Biochemist: The target is a STAS domain-containing protein from Streptosporangiaceae, and the binder is a nanobody.

Target sequence: MTLRHDSASEPDDATAADVTDAILYADRQLRLTYRPRPGAALIQLIGEVDSTNRPALAETLTRAGHDGDLLLIDLRHLCFVDAGGMRLLAQLCQAGTARVVNVPPYLRRLAELLDLPLCDGAPVVPTAAPIDAPDAG

Starting nanobody sequence: QVQLQESGGGLVQPGGSLRLSCIASGRISDNDLMGWFRQVPGKERTFVSGILWGIGAPYYVNSVKGRFTISRDRAKNTVYLQMNSLKPEDTAVYYCAAVDLYTRDDYWGQGTQVTVSS

This is the structural model for those sequences.
């Protein structure tokens, strides 16, 4: 039992990952985790996005949004994303199906250079929005 | 600390091609974006295309995607921009740049004029 529970409160529970995040997708360079929230799904992108996994990323995000939940896409641990991946994220934002949070500096700079609006920090929430606290992250 | 020297600009007819080159003196970090900006008189300088120096990942603005191709040669410390299907709207001074994506220490060349006119 070498794993520690930063956010978990049980020692020997069968709870997945002790941080309760489900794994939606994983390959050699990218992992997506999932945490449900009222009216939203928090999804972390961890690792690297390029042409080898971009179709799987798109399919996975489409499925996660199938119930009409807003996707909150956490980019804190996204170490690299190619231009196709950036456009995918921008398209989801423009369609109103996703918002991004925790955009790393390198990615913010690339988005500015490409004039690709990432919908981070926008204050607008739906009228009956769920609680907007980012502290679950 | 990095000096950049552009070449390859000139006058070309619409539909024509040009190839820009930029040789860097000094060390380019793997995390730098090497590439090109352009400026039309009276407007601010805008990004055109860049390539991540380490892994070679290219980035293009929408207005040039499919027409311009960026590449680099790490052994020669050089970035290239192949510009095909040129339009009058592409007329500008093109500046080579080394952009540090984590800091604000960008380096710039002196610029090379590209003119697309019949």

Structural biologist: Every outcome here is a prediction drawn from a computed structure of the target and binder together, with nothing measured.

Biochemist: Numbering straight along each chain, the first mutant changes the nanobody's CDR2: P to Y at position 58 and Y to D at position 59. How does it fare?

Structural biologist: It is predicted to be strongly deleterious. In the starting design, P58 only grazes the target's A83, but Y59 hydrogen-bonds to the target's V81 backbone and rests against D82, A83, L110 and L114. The mutant has no reliable binding pose, so its contacts are unknown. I suspect the aspartate, which would replace a broad ring with a small negative charge beside two leucines and the acidic D82, though position 58 may contribute.

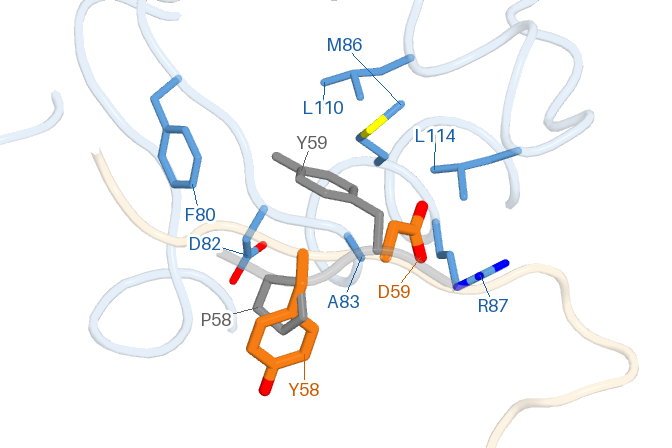
Y to D at position 59 and P to Y at position 58, overlaid on the earlier pose near the target's D82, A83, L110 and L114, with old side chains gray, new ones orange and target residues blue. Dashes in these pictures mark polar contacts in a single prediction; only those that persist from model to model count as bonds in the text.

Biochemist: What about I to S at position 55 in CDR2, with T to S at position 103 in CDR3?

Structural biologist: That pair is predicted to be deleterious. The binder's I55 lies against F80, an aromatic residue in a target loop, and the smaller serine hardly reaches it. S103 gains a backbone hydrogen bond to the target's R109, where threonine has no lasting contact. The lost packing may outweigh that gain.

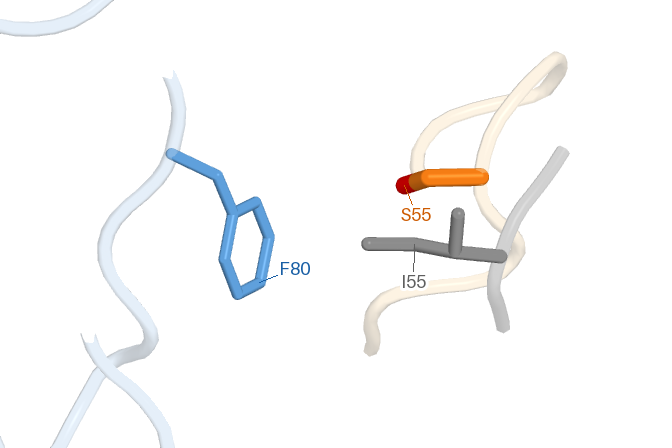
I to S at position 55, beside the target's F80.

Biochemist: Suppose we take Y to R at position 59 and D to N at position 106, in CDR3.

Structural biologist: The prediction is strongly deleterious, with no dependable model of the complex. The binder's D106 forms a salt bridge with the target's R109, which neutral asparagine cannot do. Arginine at 59 would also bring a charge to the leucines that the tyrosine covers. Either loss could be responsible.

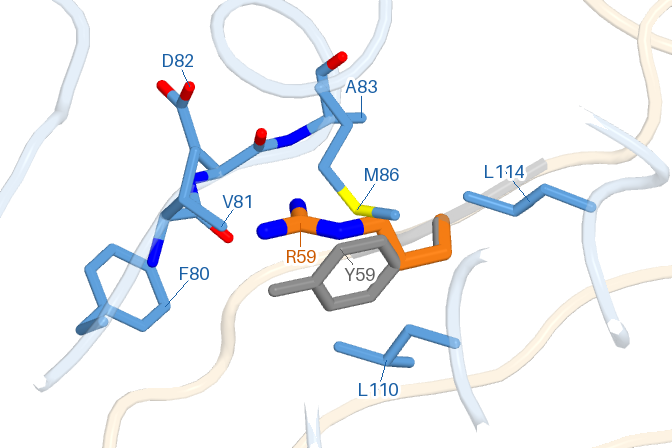
Y to R at position 59, overlaid on the earlier pose near the target's V81, D82, A83, L110 and L114.

Biochemist: And L to V at position 33, in CDR1, by itself?

Structural biologist: That alone is predicted to be strongly deleterious. The binder's L33 touches L110 on a target helix, and with valine no convincing pose emerges. Valine is still hydrophobic, but it is shorter and branches nearer the backbone, so it may fail to reach L110 or support the neighboring loops differently.

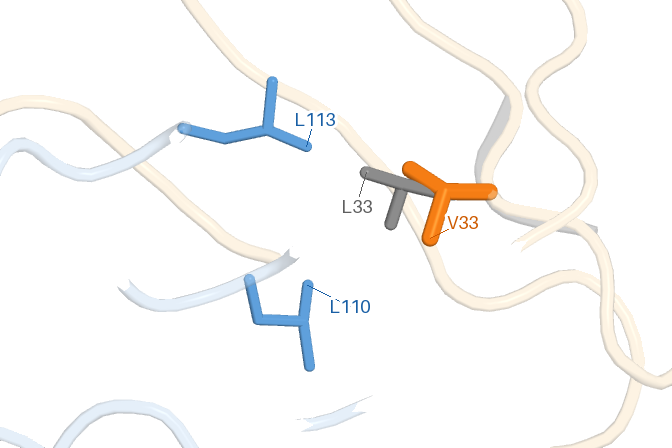
L to V at position 33, overlaid on the earlier pose near the target's L110 and L113.

Biochemist: Another mutant combines L to Y at position 33, L to N at position 52, D to S at position 100 and Y to S at position 102. What happens?

Structural biologist: Together they are predicted to be strongly deleterious, and the binder's placement becomes uncertain. In the starting design, L33 meets the target's L110, L52 in CDR2 meets F80, and in CDR3, D100 brushes R109 while Y102 leans on the target's Y106. The changes would add bulk at one hydrophobic contact and put small polar groups at two others, so I cannot single out a cause.

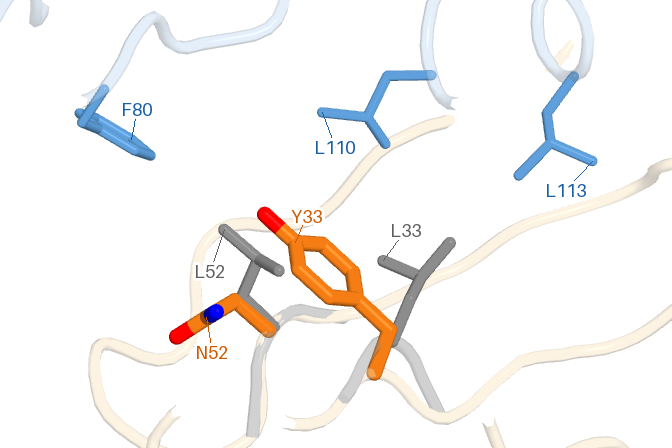
L to Y at position 33 and L to N at position 52, overlaid on the earlier pose near the target's F80, L110 and L113.

Biochemist: How about I to N at position 55 alone?

Structural biologist: This change is predicted to be beneficial, and the mutant becomes the best design so far. Asparagine sits against the target's F80 just as isoleucine does, so the contacts don't explain the gain. Its flat amide may lie on the ring while remaining comfortable in water, and it keeps a contact that serine mostly loses.

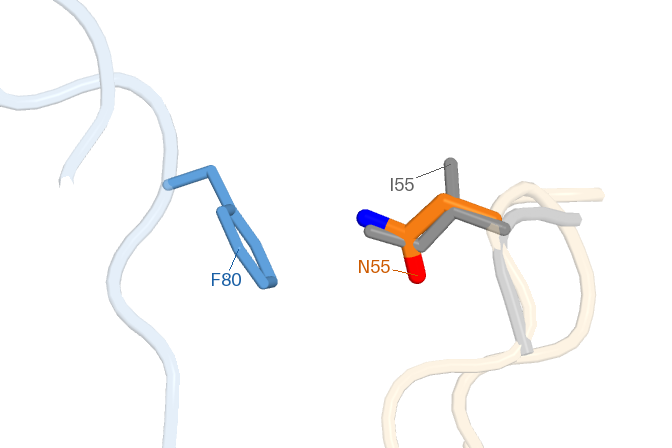
I to N at position 55, beside the target's F80.

Biochemist: With N55 carried forward, what does L to F at position 52 do?

Structural biologist: It is predicted to be strongly deleterious. Leucine nestles against the target's F80, whereas the phenylalanine mutant cannot be placed with confidence. Aromatic rings often pair well, but the binder's N55 and A57 also surround F80, and there may be no room for a wide, rigid side chain.

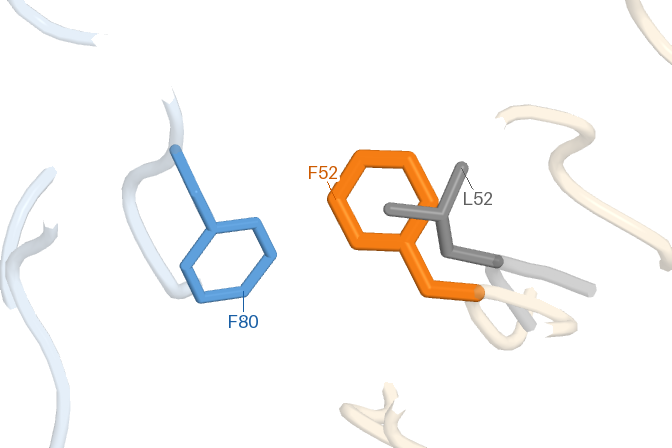
L to F at position 52, beside the target's F80.

Biochemist: Now take N to S at position 55, L to R at position 101, Y to G at position 102 and R to E at position 104.

Structural biologist: A strongly deleterious effect is predicted, with no trustworthy pose. In the best design so far, L101 in CDR3 fits against the target's helical Y106, R109 and L110. Arginine there would put a positive charge next to R109, and glycine at 102 would remove the ring that meets the target's Y106. The mutant also shrinks the side chain at 55 beside F80 and reverses the charge at 104, which just skims R109. Any of these could contribute.

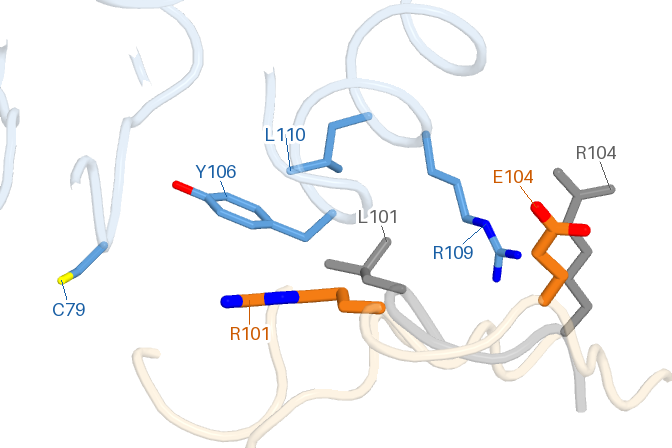
L to R at position 101 and R to E at position 104, near the target's Y106, R109 and L110.

Biochemist: What of L to F at position 52, N to S at position 55, A to S at position 57 and L to Y at position 101?

Structural biologist: This mutant is predicted to be strongly deleterious and has no well-defined binding mode. It alters all three CDR2 residues on the target's F80, and swaps in a larger ring where L101 meets Y106, R109 and L110. Since F52 is damaging by itself in the predictions, we learn little about the other three changes.

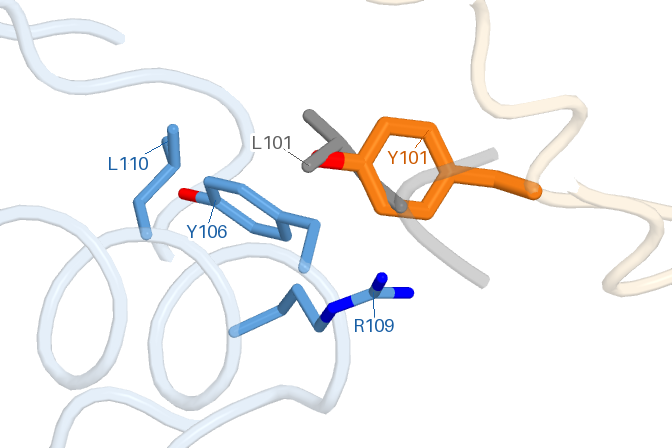
L to Y at position 101, overlaid on the earlier pose near the target's Y106, R109 and L110.

Biochemist: And A to S at position 57, V to F at position 99, L to R at position 101 and Y to G at position 102?

Structural biologist: The set is predicted to be strongly deleterious, again without a credible pose. The binder's A57 touches the target's F80, and V99 in CDR3 only grazes R109, where a phenylalanine might crowd things. R101 and G102 recur here, so I suspect disruption of CDR3's packing on the target's Y106 and L110, although neither change is isolated.

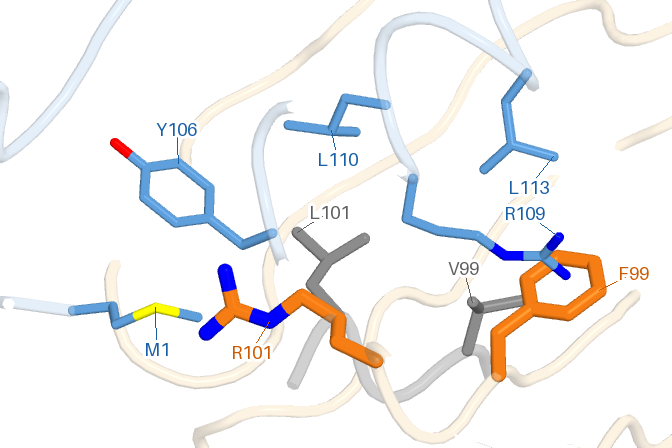
L to R at position 101 and V to F at position 99, near the target's Y106, R109, L110 and L113.

Biochemist: Consider V to L at position 99, L to F at position 101, R to G at position 104 and D to E at position 106.

Structural biologist: These CDR3 changes are predicted to be strongly deleterious, leaving the complex unresolved. All four original residues contact the target's R109, V99 and R104 only lightly. Glutamate keeps the charge needed for D106's salt bridge but adds length, and phenylalanine is bulkier than the leucine tucked against the target's Y106 and L110. Geometry may matter here as much as chemical class.

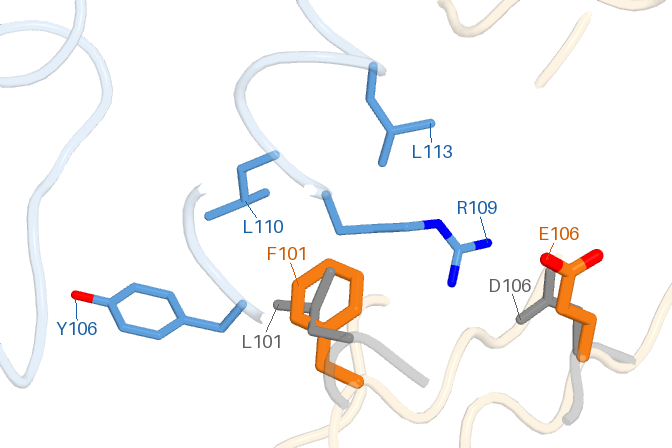
L to F at position 101 and D to E at position 106, overlaid on the earlier pose near the target's Y106, R109 and L110.

Biochemist: What comes of A to S at position 57 with Y to W at position 102?

Structural biologist: The pair is predicted to be beneficial, making this the best design so far. Serine keeps alanine's contact with the target's F80. Tryptophan retains tyrosine's contact with the target's Y106 and extends to P105 as well. That broader nonpolar coverage is a plausible reason, but the serine could share the credit.

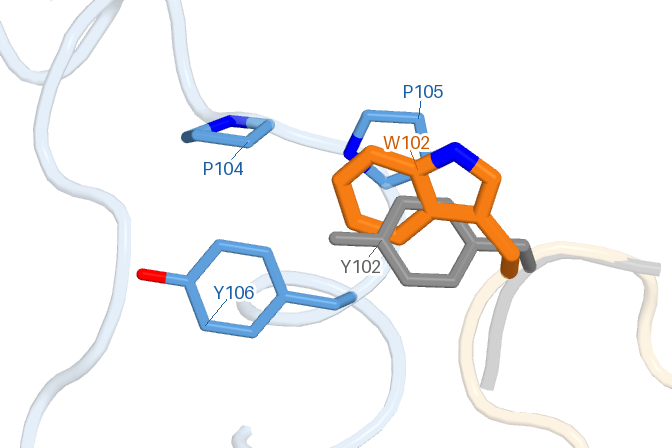
Y to W at position 102, beside the target's P105 and Y106.

Biochemist: Keeping S57 and W102, what about D to F at position 32, in CDR1, and N to I at position 55?

Structural biologist: That is predicted to be strongly deleterious. Neither aspartate nor phenylalanine at 32 holds a contact with the target, and position 55 stays against F80, so the contacts leave the drop unexplained. Isoleucine undoes an earlier favorable change, and phenylalanine might disturb the shape of CDR1.

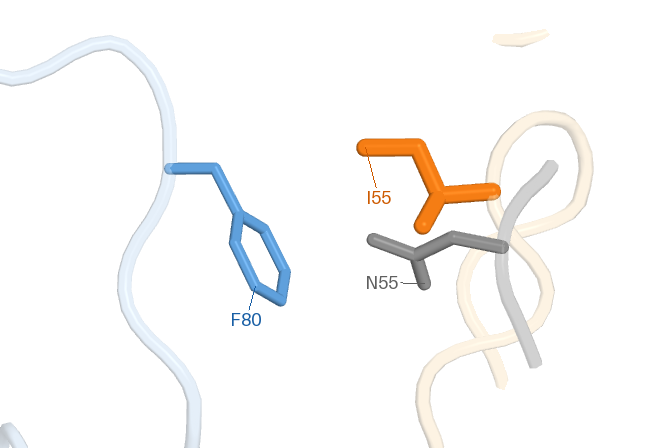
N to I at position 55, beside the target's F80.

Biochemist: And D to M at position 30, L to M at position 52, N to I at position 55 and W to P at position 102?

Structural biologist: This combination is predicted to be beneficial and takes over as the best design so far. Position 30, in CDR1, stays clear of the target before and after. M52 and I55 both maintain contact with the target's F80, and P102 keeps Y106 while giving up P105. No added contact from these residues accounts for the gain. Flexible methionine may adapt to F80 where phenylalanine cannot, and proline may stiffen CDR3 in a useful shape. Isoleucine at 55 is evidently acceptable in this setting.

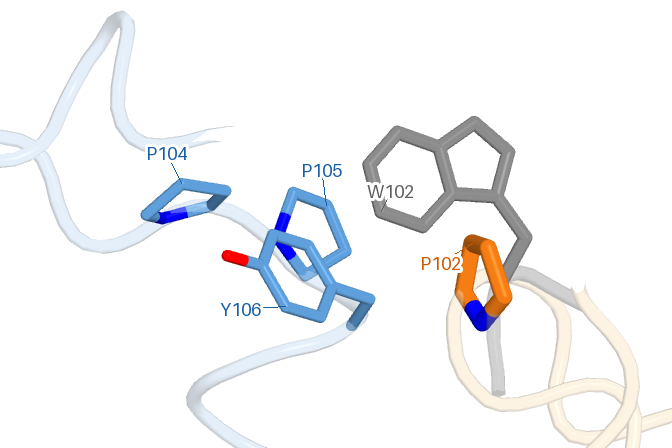
W to P at position 102, beside the target's P105 and Y106.

Biochemist: From that design, how do I to T at position 55 and R to N at position 104 fare?

Structural biologist: They are predicted to be strongly deleterious. Threonine still lies against the target's F80. In the best design so far, the binder's R104 rests along R109, despite their like charges, and forms a salt bridge with the target's E112. Asparagine keeps the R109 contact and adds a hydrogen bond to it, but loses the salt bridge. That loss is my leading explanation, though threonine may play a part.

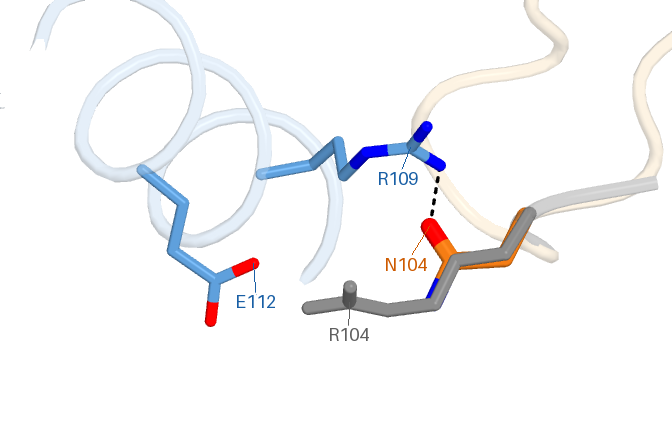
R to N at position 104, beside the target's R109 and E112.

Biochemist: Which design comes out best overall?

Structural biologist: The one carrying D to M at position 30, L to M at position 52, A to S at position 57 and Y to P at position 102, with position 55 back to isoleucine. It is predicted to be far better than the start, with a confidently modeled interface.

Final nanobody sequence: QVQLQESGGGLVQPGGSLRLSCIASGRISMNDLMGWFRQVPGKERTFVSGIMWGIGSPYYVNSVKGRFTISRDRAKNTVYLQMNSLKPEDTAVYYCAAVDLPTRDDYWGQGTQVTVSS

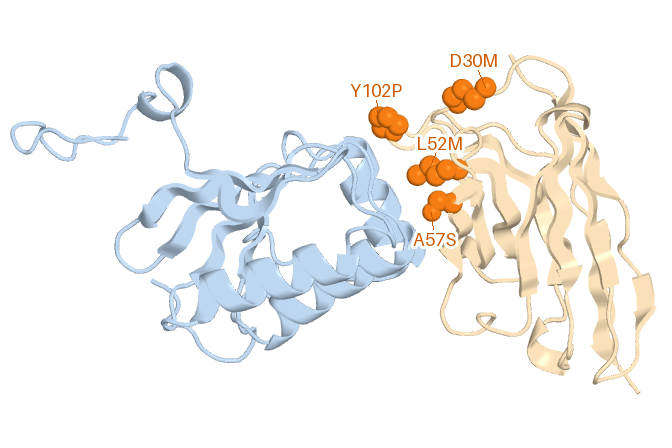
The whole final complex, with the target pale blue, the binder pale orange and side chains that differ from the start as orange spheres.

Biochemist: So what does this target want from a binder?

Structural biologist: The predictions favor covering its hydrophobic patches with closely fitting side chains. The target's F80 takes a flexible, nonpolar methionine or leucine at binder position 52, isoleucine or asparagine at 55 depending on context, and a small residue at 57. The binder's Y59 bridges loop and helices, hydrogen-bonding to the V81 backbone and covering L110 and L114. In the framework, F37 and F47 cover the target's L113, and the Y60 backbone hydrogen-bonds to R87.

In CDR3, the predictions favor leucine at 101 against the target's Y106, R109 and L110, with a ring at 102, either proline or an aromatic, on Y106. The charges pair up too, binder D106 with target R109 and binder R104 with target E112.

They disfavor phenylalanine at 52 and valine at 33, each on its own, so L33 is worth keeping even though it is not among the final design's main contacts. Less certainly, because these changes come in groups, they argue against charged residues at 59, charged or aromatic residues at 101, serine at 55, serine or glycine at 102, and giving up either salt bridge.